Biochemist: The target is UPF0145 protein BC_1012 from Bacillus cereus: MIVTTTSGIQGKEIIEYIDIVNGEAIMGANIVRDLFASVRDVVGGRAGSYESKLKEARDIAMDEMKELAKQKGANAIVGVDVDYEVVRDGMLMVAVSGTAVRI

The starting minibinder is: SYLEFLNSEEYRELRESFFEIIREMRERGEDPETLRFVTILFKAMLMIYADEYGLSPEEFNRAFSELLREVLNQ

The two are predicted to dock like this:
Amino acid sequence: MIVTTTSGIQGKEIIEYIDIVNGEAIMGANIVRDLFASVRDVVGGRAGSYESKLKEARDIAMDEMKELAKQKGANAIVGVDVDYEVVRDGMLMVAVSGTAVRI
Amino acid sequence: SYLEFLNSEEYRELRESFFEIIREMRERGEDPETLRFVTILFKAMLMIYADEYGLSPEEFNRAFSELLREVLNQ
């Protein structure tokens, strides 16, 4: 499934705008501490190690959004936005949204 | 208290880490989305520590705003 931040996909026509889709992941304080420690431990620049931890966290929200899009009959998601927020008690929310479409 | 927080070992370690990581990510040309994620991760950690010291929401926002300004202007 193609997922993009752009409003369209070059070389493809959008046949149908199906619906808005979302995904969320909330990391509790202990998970926030663990992720922070992982990021701190790669000071000195091993590319890929903290990036993979950040990607894991993002993928939880992204996979939820993709699954909802599939259930609605979509084969692509456009206009994707990723947001990060601190919520209460030091919890971190990753929120994604997009428009489920058929191409 | 606010002053106790700013003088704490937790704050000092967090500040040092924030400076180092943001400096390295900038030198590597890290993309803006990843920089936002890391920035919000540090904000979440600051809140965890700030809550332990009893900071008000206003005090927390002040501490983070000042820390962020310092880190971005390094």
């Amino acid at each position: 499934m193609i997922v993009t931040t752009t409003s369209g996909i070059q070389g493809k026509e959008i046949i149908e705008y199906i619906d808005i889709v979302n995904g969320e992941a909330i990391m509790g304080a202990n998970i926030v501490r663990d992720l922070f420690a992982s990021v701190r431990d790669v000071v000195g620049g091993r590319a890929g190690s903290y990036e993979s931890k950040l990607k894991e966290a993002r993928d939880i929200a992204m996979d939820e959004m993709k699954e909802l899009a599939k259930q609605k009959g979509a084969n692509a998601i456009v206009g994707v936005d990723v947001d990060y927020e601190v919520v209460r008690d030091g919890m971190l929310m990753v929120a994604v949204s997009g428009t489920a479409v058929r191409i | 208290s606010y002053l106790e927080f700013l003088n704490s070992e937790e704050y000092r370690e967090l500040r040092e880490s924030f400076f180092e990581i943001i400096r390295e990510m900038r030198e590597r040309g890290e993309d803006p989305e990843t920089l936002r994620f890391v920035t919000i991760l540090f904000k979440a950690m600051l809140m965890i520590y700030a809550d332990e010291y009893g900071l008000s929401p206003e005090e927390f926002n002040r501490a983070f705003s000042e820390l962020l300004r310092e880190v971005l202007n390094q």

All structures and outcomes here are computed rather than measured, so every effect on binding is a prediction.

A quick check on isoleucine in place of the binder's Leu41: gain, loss or wash?

Structural biologist: A predicted loss. Leu41, in helix 3, nestles against the target's Val32, Leu35, Phe36 and Leu92. Isoleucine keeps only Leu35 and Phe36. It is just as hydrophobic, but branching closer to the backbone probably fits this patch less well. The starting design remains the parent.

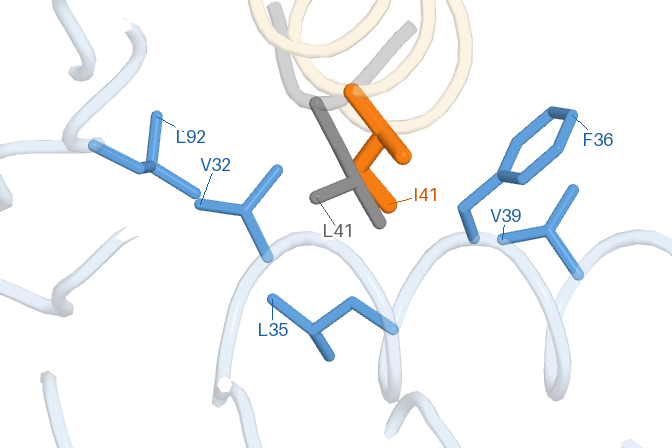
Isoleucine (orange) in place of the binder's Leu41 (gray), with target residues Val32, Leu35, Phe36 and Leu92 in blue. The close-ups each come from a single predicted structure, whose polar contacts are dashed; the text goes by what most predictions agree on, which may be fewer bonds.

Biochemist: What consequence does glutamate in place of Ile40 have for binding?

Structural biologist: Essentially none is predicted, so the parent stays. The binder's Ile40, in helix 3, rests on the target's strand residues Tyr84, Glu85 and Leu92. Glutamate keeps only Tyr84 of these, but adds a hydrogen bond to the backbone of target Val86, which may offset the lost packing.

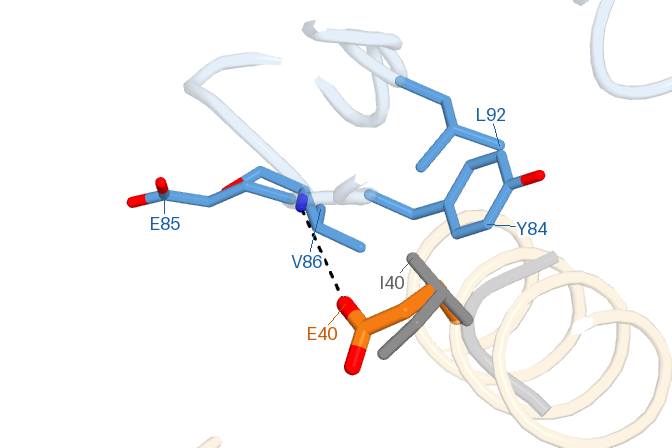
Glutamate in place of Ile40, with target Tyr84, Glu85, Val86 and Leu92.

Biochemist: What does glutamine in place of Ile40 do to the predicted affinity?

Structural biologist: Nothing meaningful, and the edit is not kept. Glutamine also retains target Tyr84 while giving up Glu85 and Leu92. It holds level without glutamate's hydrogen bond, which suggests that this position is simply tolerant.

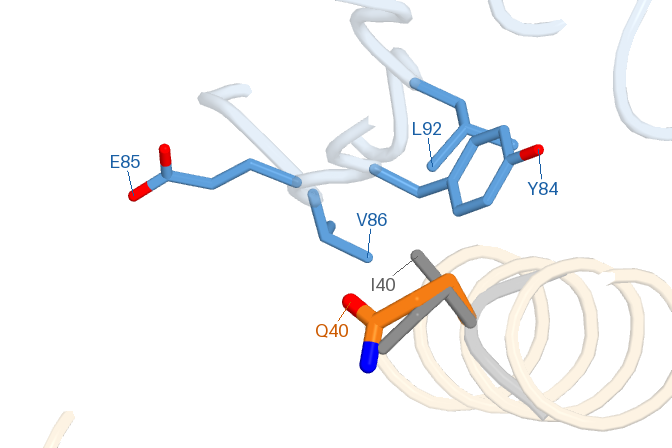
Glutamine in place of Ile40, with target Tyr84, Glu85, Val86 and Leu92.

Biochemist: What is the predicted effect of tyrosine in place of Glu33?

Structural biologist: Decline. The binder's Glu33, in helix 3, forms a salt bridge with target Arg58 and a hydrogen bond with target Tyr84. Tyrosine only grazes them, and a neutral ring cannot replace the charge pairing, which is the likely cost. Glutamate stays.

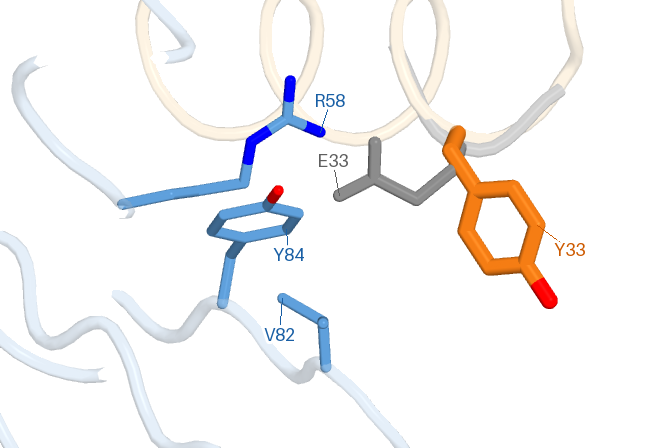
Tyrosine in place of Glu33, with target Arg58, Val82 and Tyr84.

Biochemist: Which is expected to bind more tightly, the parent or the candidate with methionine in place of Ile40?

Structural biologist: The candidate, slightly, and it becomes the parent. Methionine lies against target Tyr84 and Glu85 and lets go of Leu92. A flexible, unbranched chain may settle more comfortably along the strand, but no new contact explains the edge.

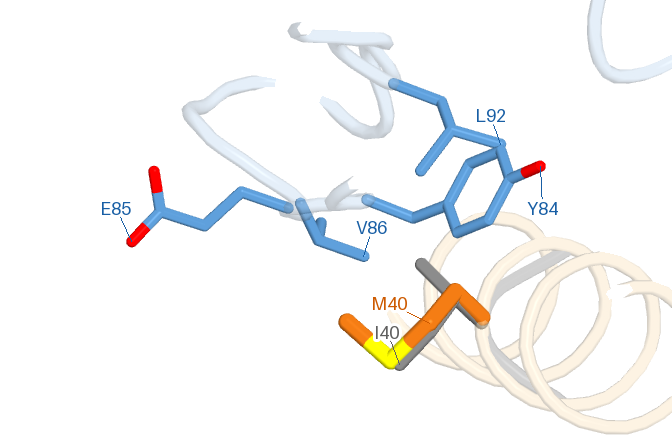
Methionine in place of Ile40, with target Tyr84, Glu85, Val86 and Leu92.

Biochemist: What is the impact of glycine in place of Ala44?

Structural biologist: Predicted binding strength is about the same, and alanine stays. Its methyl group, on helix 3, meets target Val32 and Val86, whereas glycine hardly reaches them. Glycine also tends to loosen helices, yet neither drawback registers, so that methyl appears to contribute little.

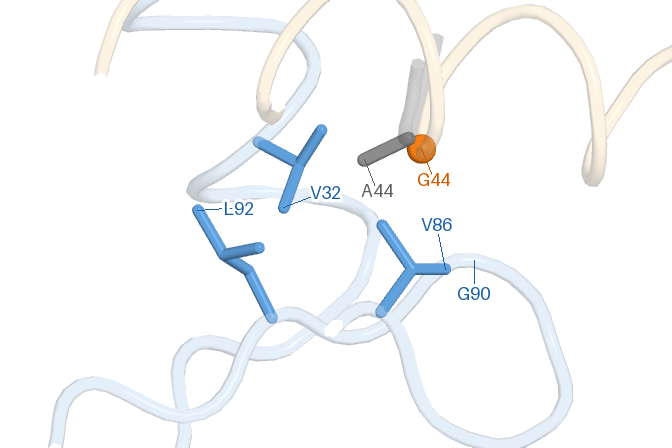
Glycine in place of Ala44, with target Val32, Val86 and Gly90.

Biochemist: Valine in place of Glu33: gain, loss or wash?

Structural biologist: A computed loss, so the parent stands. Valine is short and nonpolar, forfeiting both the salt bridge to target Arg58 and the hydrogen bond to Tyr84. As with tyrosine, the missing carboxylate seems to be the trouble.

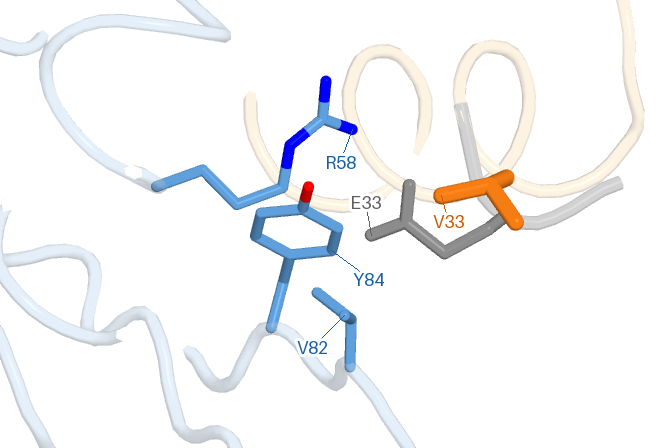
Valine in place of Glu33, with target Arg58, Val82 and Tyr84.

Biochemist: What follows for binding with serine in place of Arg36?

Structural biologist: It is predicted to weaken, so arginine stays. The binder's Arg36, in helix 3, only skims target Val82, Asp83 and Tyr84, and serine just brushes Tyr84. Such faint contacts don't explain the decline, though a longer-range attraction between arginine and Asp83 might matter.

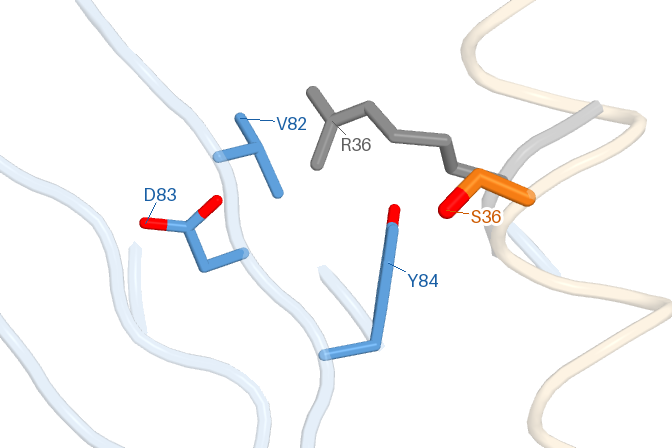
Serine in place of Arg36, with target Val82, Asp83 and Tyr84.

Biochemist: What does valine in place of Phe37 do to the modelled affinity?

Structural biologist: It lowers it, and the edit is dropped. The binder's Phe37 reaches from helix 3 into a pocket lined by target Met27, Leu54, Arg58, Tyr84 and Leu92. Valine touches only Leu54 and Tyr84, probably leaving much of this largely hydrophobic space unfilled.

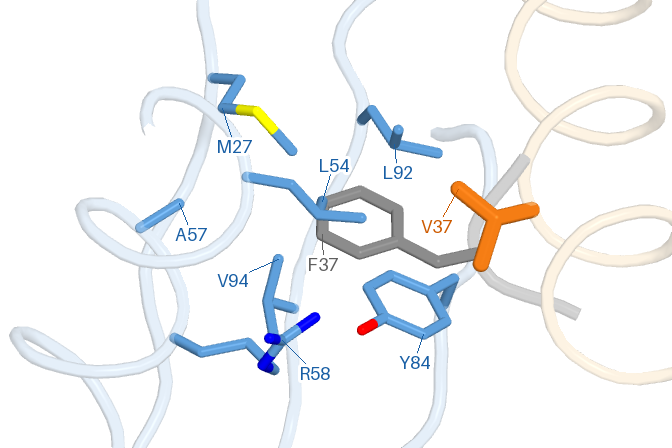
Valine in place of Phe37, with target Met27, Leu54, Arg58, Tyr84 and Leu92.

Biochemist: Give me a one-word prediction for tryptophan in place of Glu33.

Structural biologist: Decline. Tryptophan leans on target Thr5 and Val82 and abandons Arg58 and Tyr84. The binder's Arg36 picks up a salt bridge to target Glu85 and a hydrogen bond to the Tyr84 backbone, but these apparently cannot make up for losing the acid. The parent is unchanged.

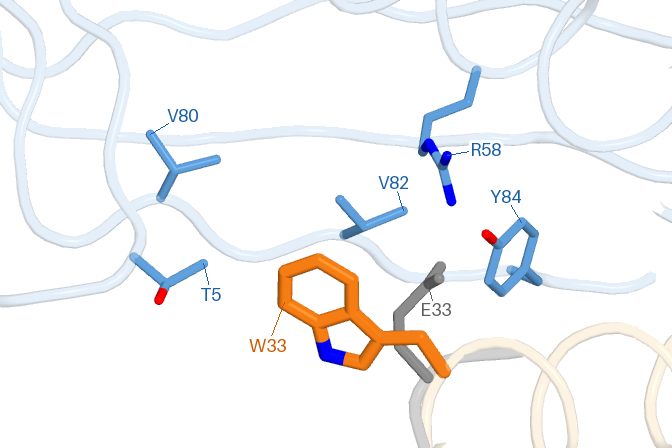
Tryptophan in place of Glu33, with target Thr5, Arg58, Val82 and Tyr84.

Biochemist: Compare the parent with the candidate carrying leucine in place of Met25. Which is predicted to bind more tightly?

Structural biologist: Neither; they look equivalent, so methionine stays. The binder's Met25, in helix 2, makes only glancing contact with target Tyr50. Leucine sits more snugly against that ring, but the binder's Ile21 loses touch with target Tyr50 and Val43, so the changes may cancel.

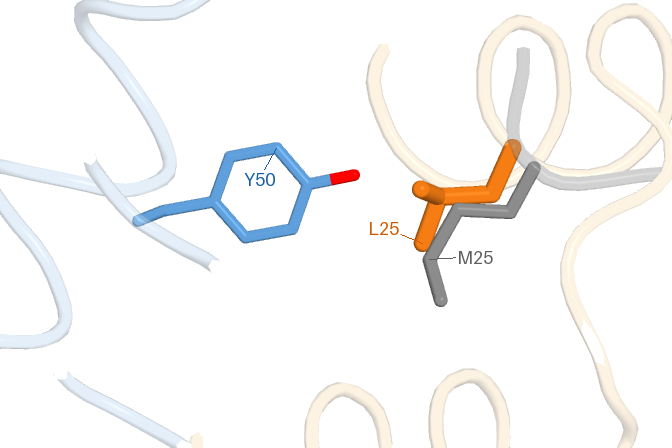
Leucine in place of Met25, with target Tyr50.

Biochemist: How does tryptophan in place of Ser17 affect computed binding strength?

Structural biologist: It decreases slightly, and serine is retained. The binder's Ser17, in helix 2, scarcely reaches target Arg40 and Val43. Tryptophan gains packing against target Phe36 and Arg40, while the binder's Glu20, Ile21 and Glu33 each lose some of theirs. The bulky ring may shift the fit enough to outweigh its added surface.

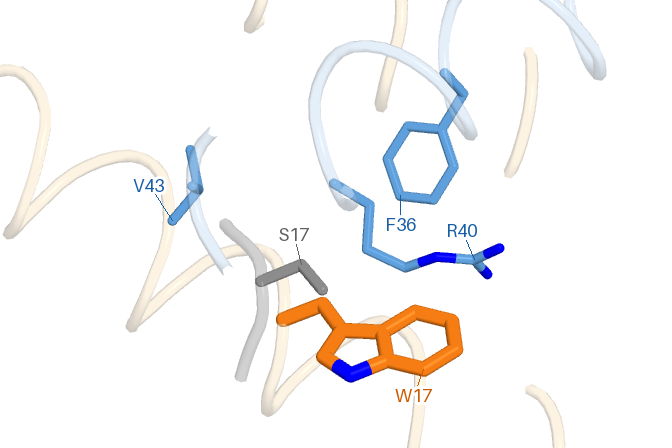
Tryptophan in place of Ser17, with target Phe36, Arg40 and Val43.

Biochemist: Is phenylalanine in place of Met47 a gain, a loss or a wash?

Structural biologist: A predicted loss, so methionine stays. The binder's Met47, in helix 3, lies along target Val86, Arg88 and Gly90. Phenylalanine trades Arg88 for Asp89, and farther away the binder's Glu33 loses its salt bridge to target Arg58. A rigid ring may follow this surface less well than a flexible chain.

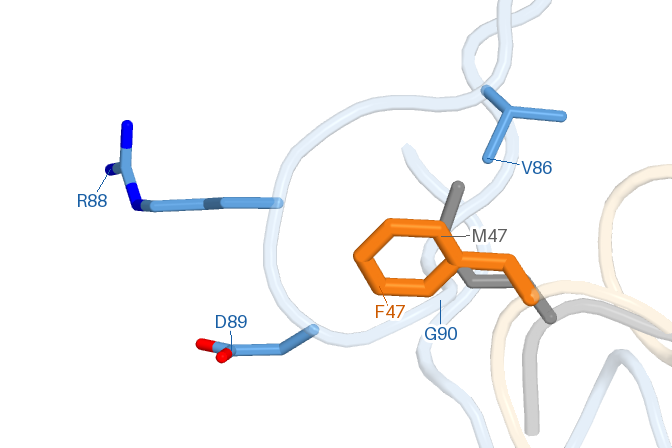
Phenylalanine in place of Met47, with target Val86, Arg88, Asp89 and Gly90.

Biochemist: What consequence does methionine in place of Val38 have?

Structural biologist: Predicted binding becomes stronger, and this candidate is the new parent. The binder's Val38, in helix 3, falls almost short of target Tyr50 and Leu54. The longer methionine packs against both and reaches target Val39, plausibly filling a hydrophobic gap. In helix 2, the binder's Glu24 also gains hydrogen bonds to target Tyr50 and the Gly44 backbone, while the binder's Arg28 switches from Tyr50 to the Gly45 backbone. That rearrangement may contribute.

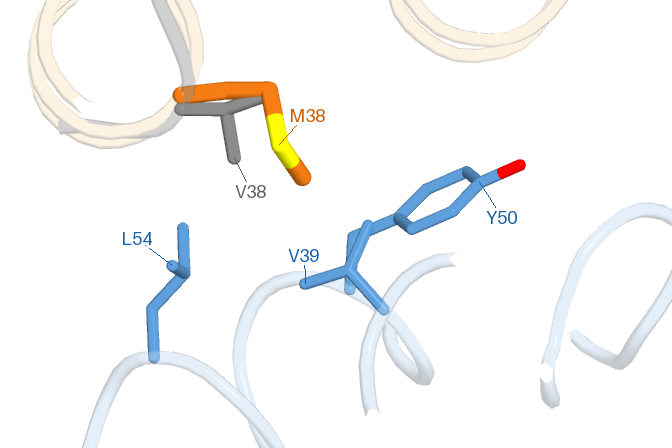
Methionine in place of Val38, with target Val39, Tyr50 and Leu54.

Biochemist: What does aspartate in place of Glu33 do to the expected affinity?

Structural biologist: It raises it, and the edit is carried forward. Aspartate preserves the salt bridge to target Arg58, along with the hydrogen bond and packing with Tyr84. Since the partners are the same, the contacts don't explain the gain. Perhaps the shorter chain presents its carboxylate with less flexibility to surrender on binding.

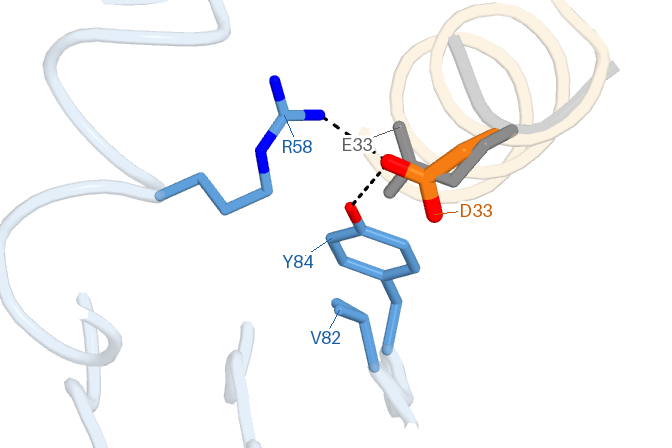
Aspartate in place of Glu33, with target Arg58, Val82 and Tyr84.

Biochemist: What is predicted for phenylalanine in place of Asp51?

Structural biologist: Decline. The binder's Asp51, in helix 3, sits near the like-charged target Asp89. Phenylalanine removes that repulsion but finds no stable partner, and the binder's Glu24 and Arg28 lose their hydrogen bonds to target Gly44, Tyr50 and Gly45. Those distant losses or an exposed hydrophobic ring could be responsible. Aspartate stays.

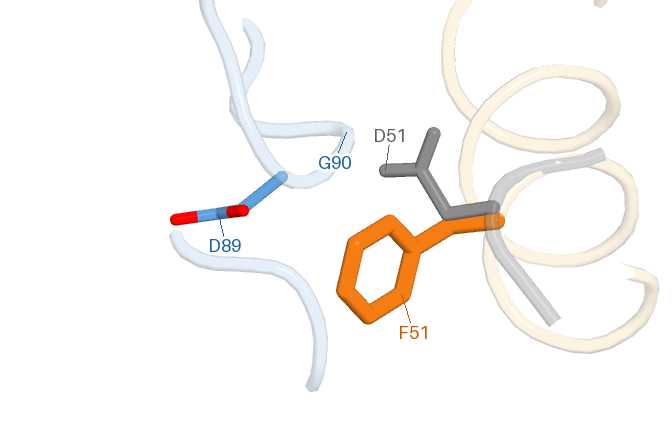
Phenylalanine in place of Asp51, with target Asp89 and Gly90.

Biochemist: Which design comes out best overall?

Structural biologist: The one with methionine in place of Ile40, methionine in place of Val38 and aspartate in place of Glu33. It is predicted to be far better than the starting design, and its interface is modelled with confidence.

Its sequence is: SYLEFLNSEEYRELRESFFEIIREMRERGEDPDTLRFMTMLFKAMLMIYADEYGLSPEEFNRAFSELLREVLNQ

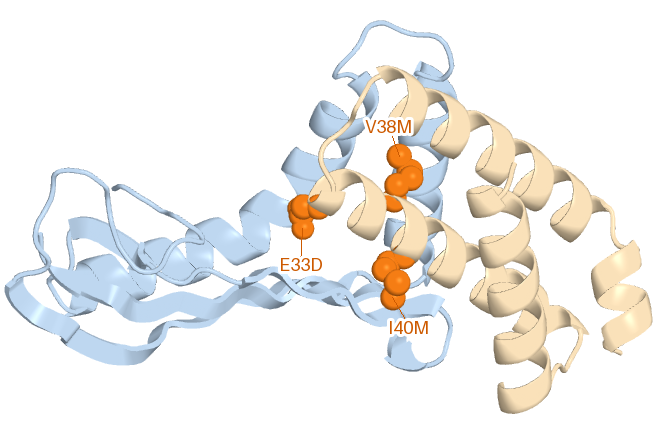
The whole final complex, with the target pale blue, the binder pale orange and the side chains that differ from the start as orange spheres.

Biochemist: So what does this target want from a binder?

Structural biologist: The predictions favor a well-fitted hydrophobic face on helix 3. That means a large aromatic at binder position 37 for the pocket around target Met27, Leu54 and Tyr84, a long nonpolar chain at 38 for target Val39, Tyr50 and Leu54, leucine at 41 against target Leu35 and Phe36, and flexible methionine at 47 beside target Val86 and Arg88. Alongside that face, they favor an acid at binder position 33, preferably aspartate, to engage target Arg58 and Tyr84, and arginine over serine at 36.

Binder position 40 is permissive, with a slight preference for methionine, while 25 tolerates leucine and 44 tolerates glycine. The predictions disfavor giving up the charge at 33, putting beta-branched residues at 37, 38 or 41, and introducing bulky aromatics at 33, 47, 51 or, more mildly, 17.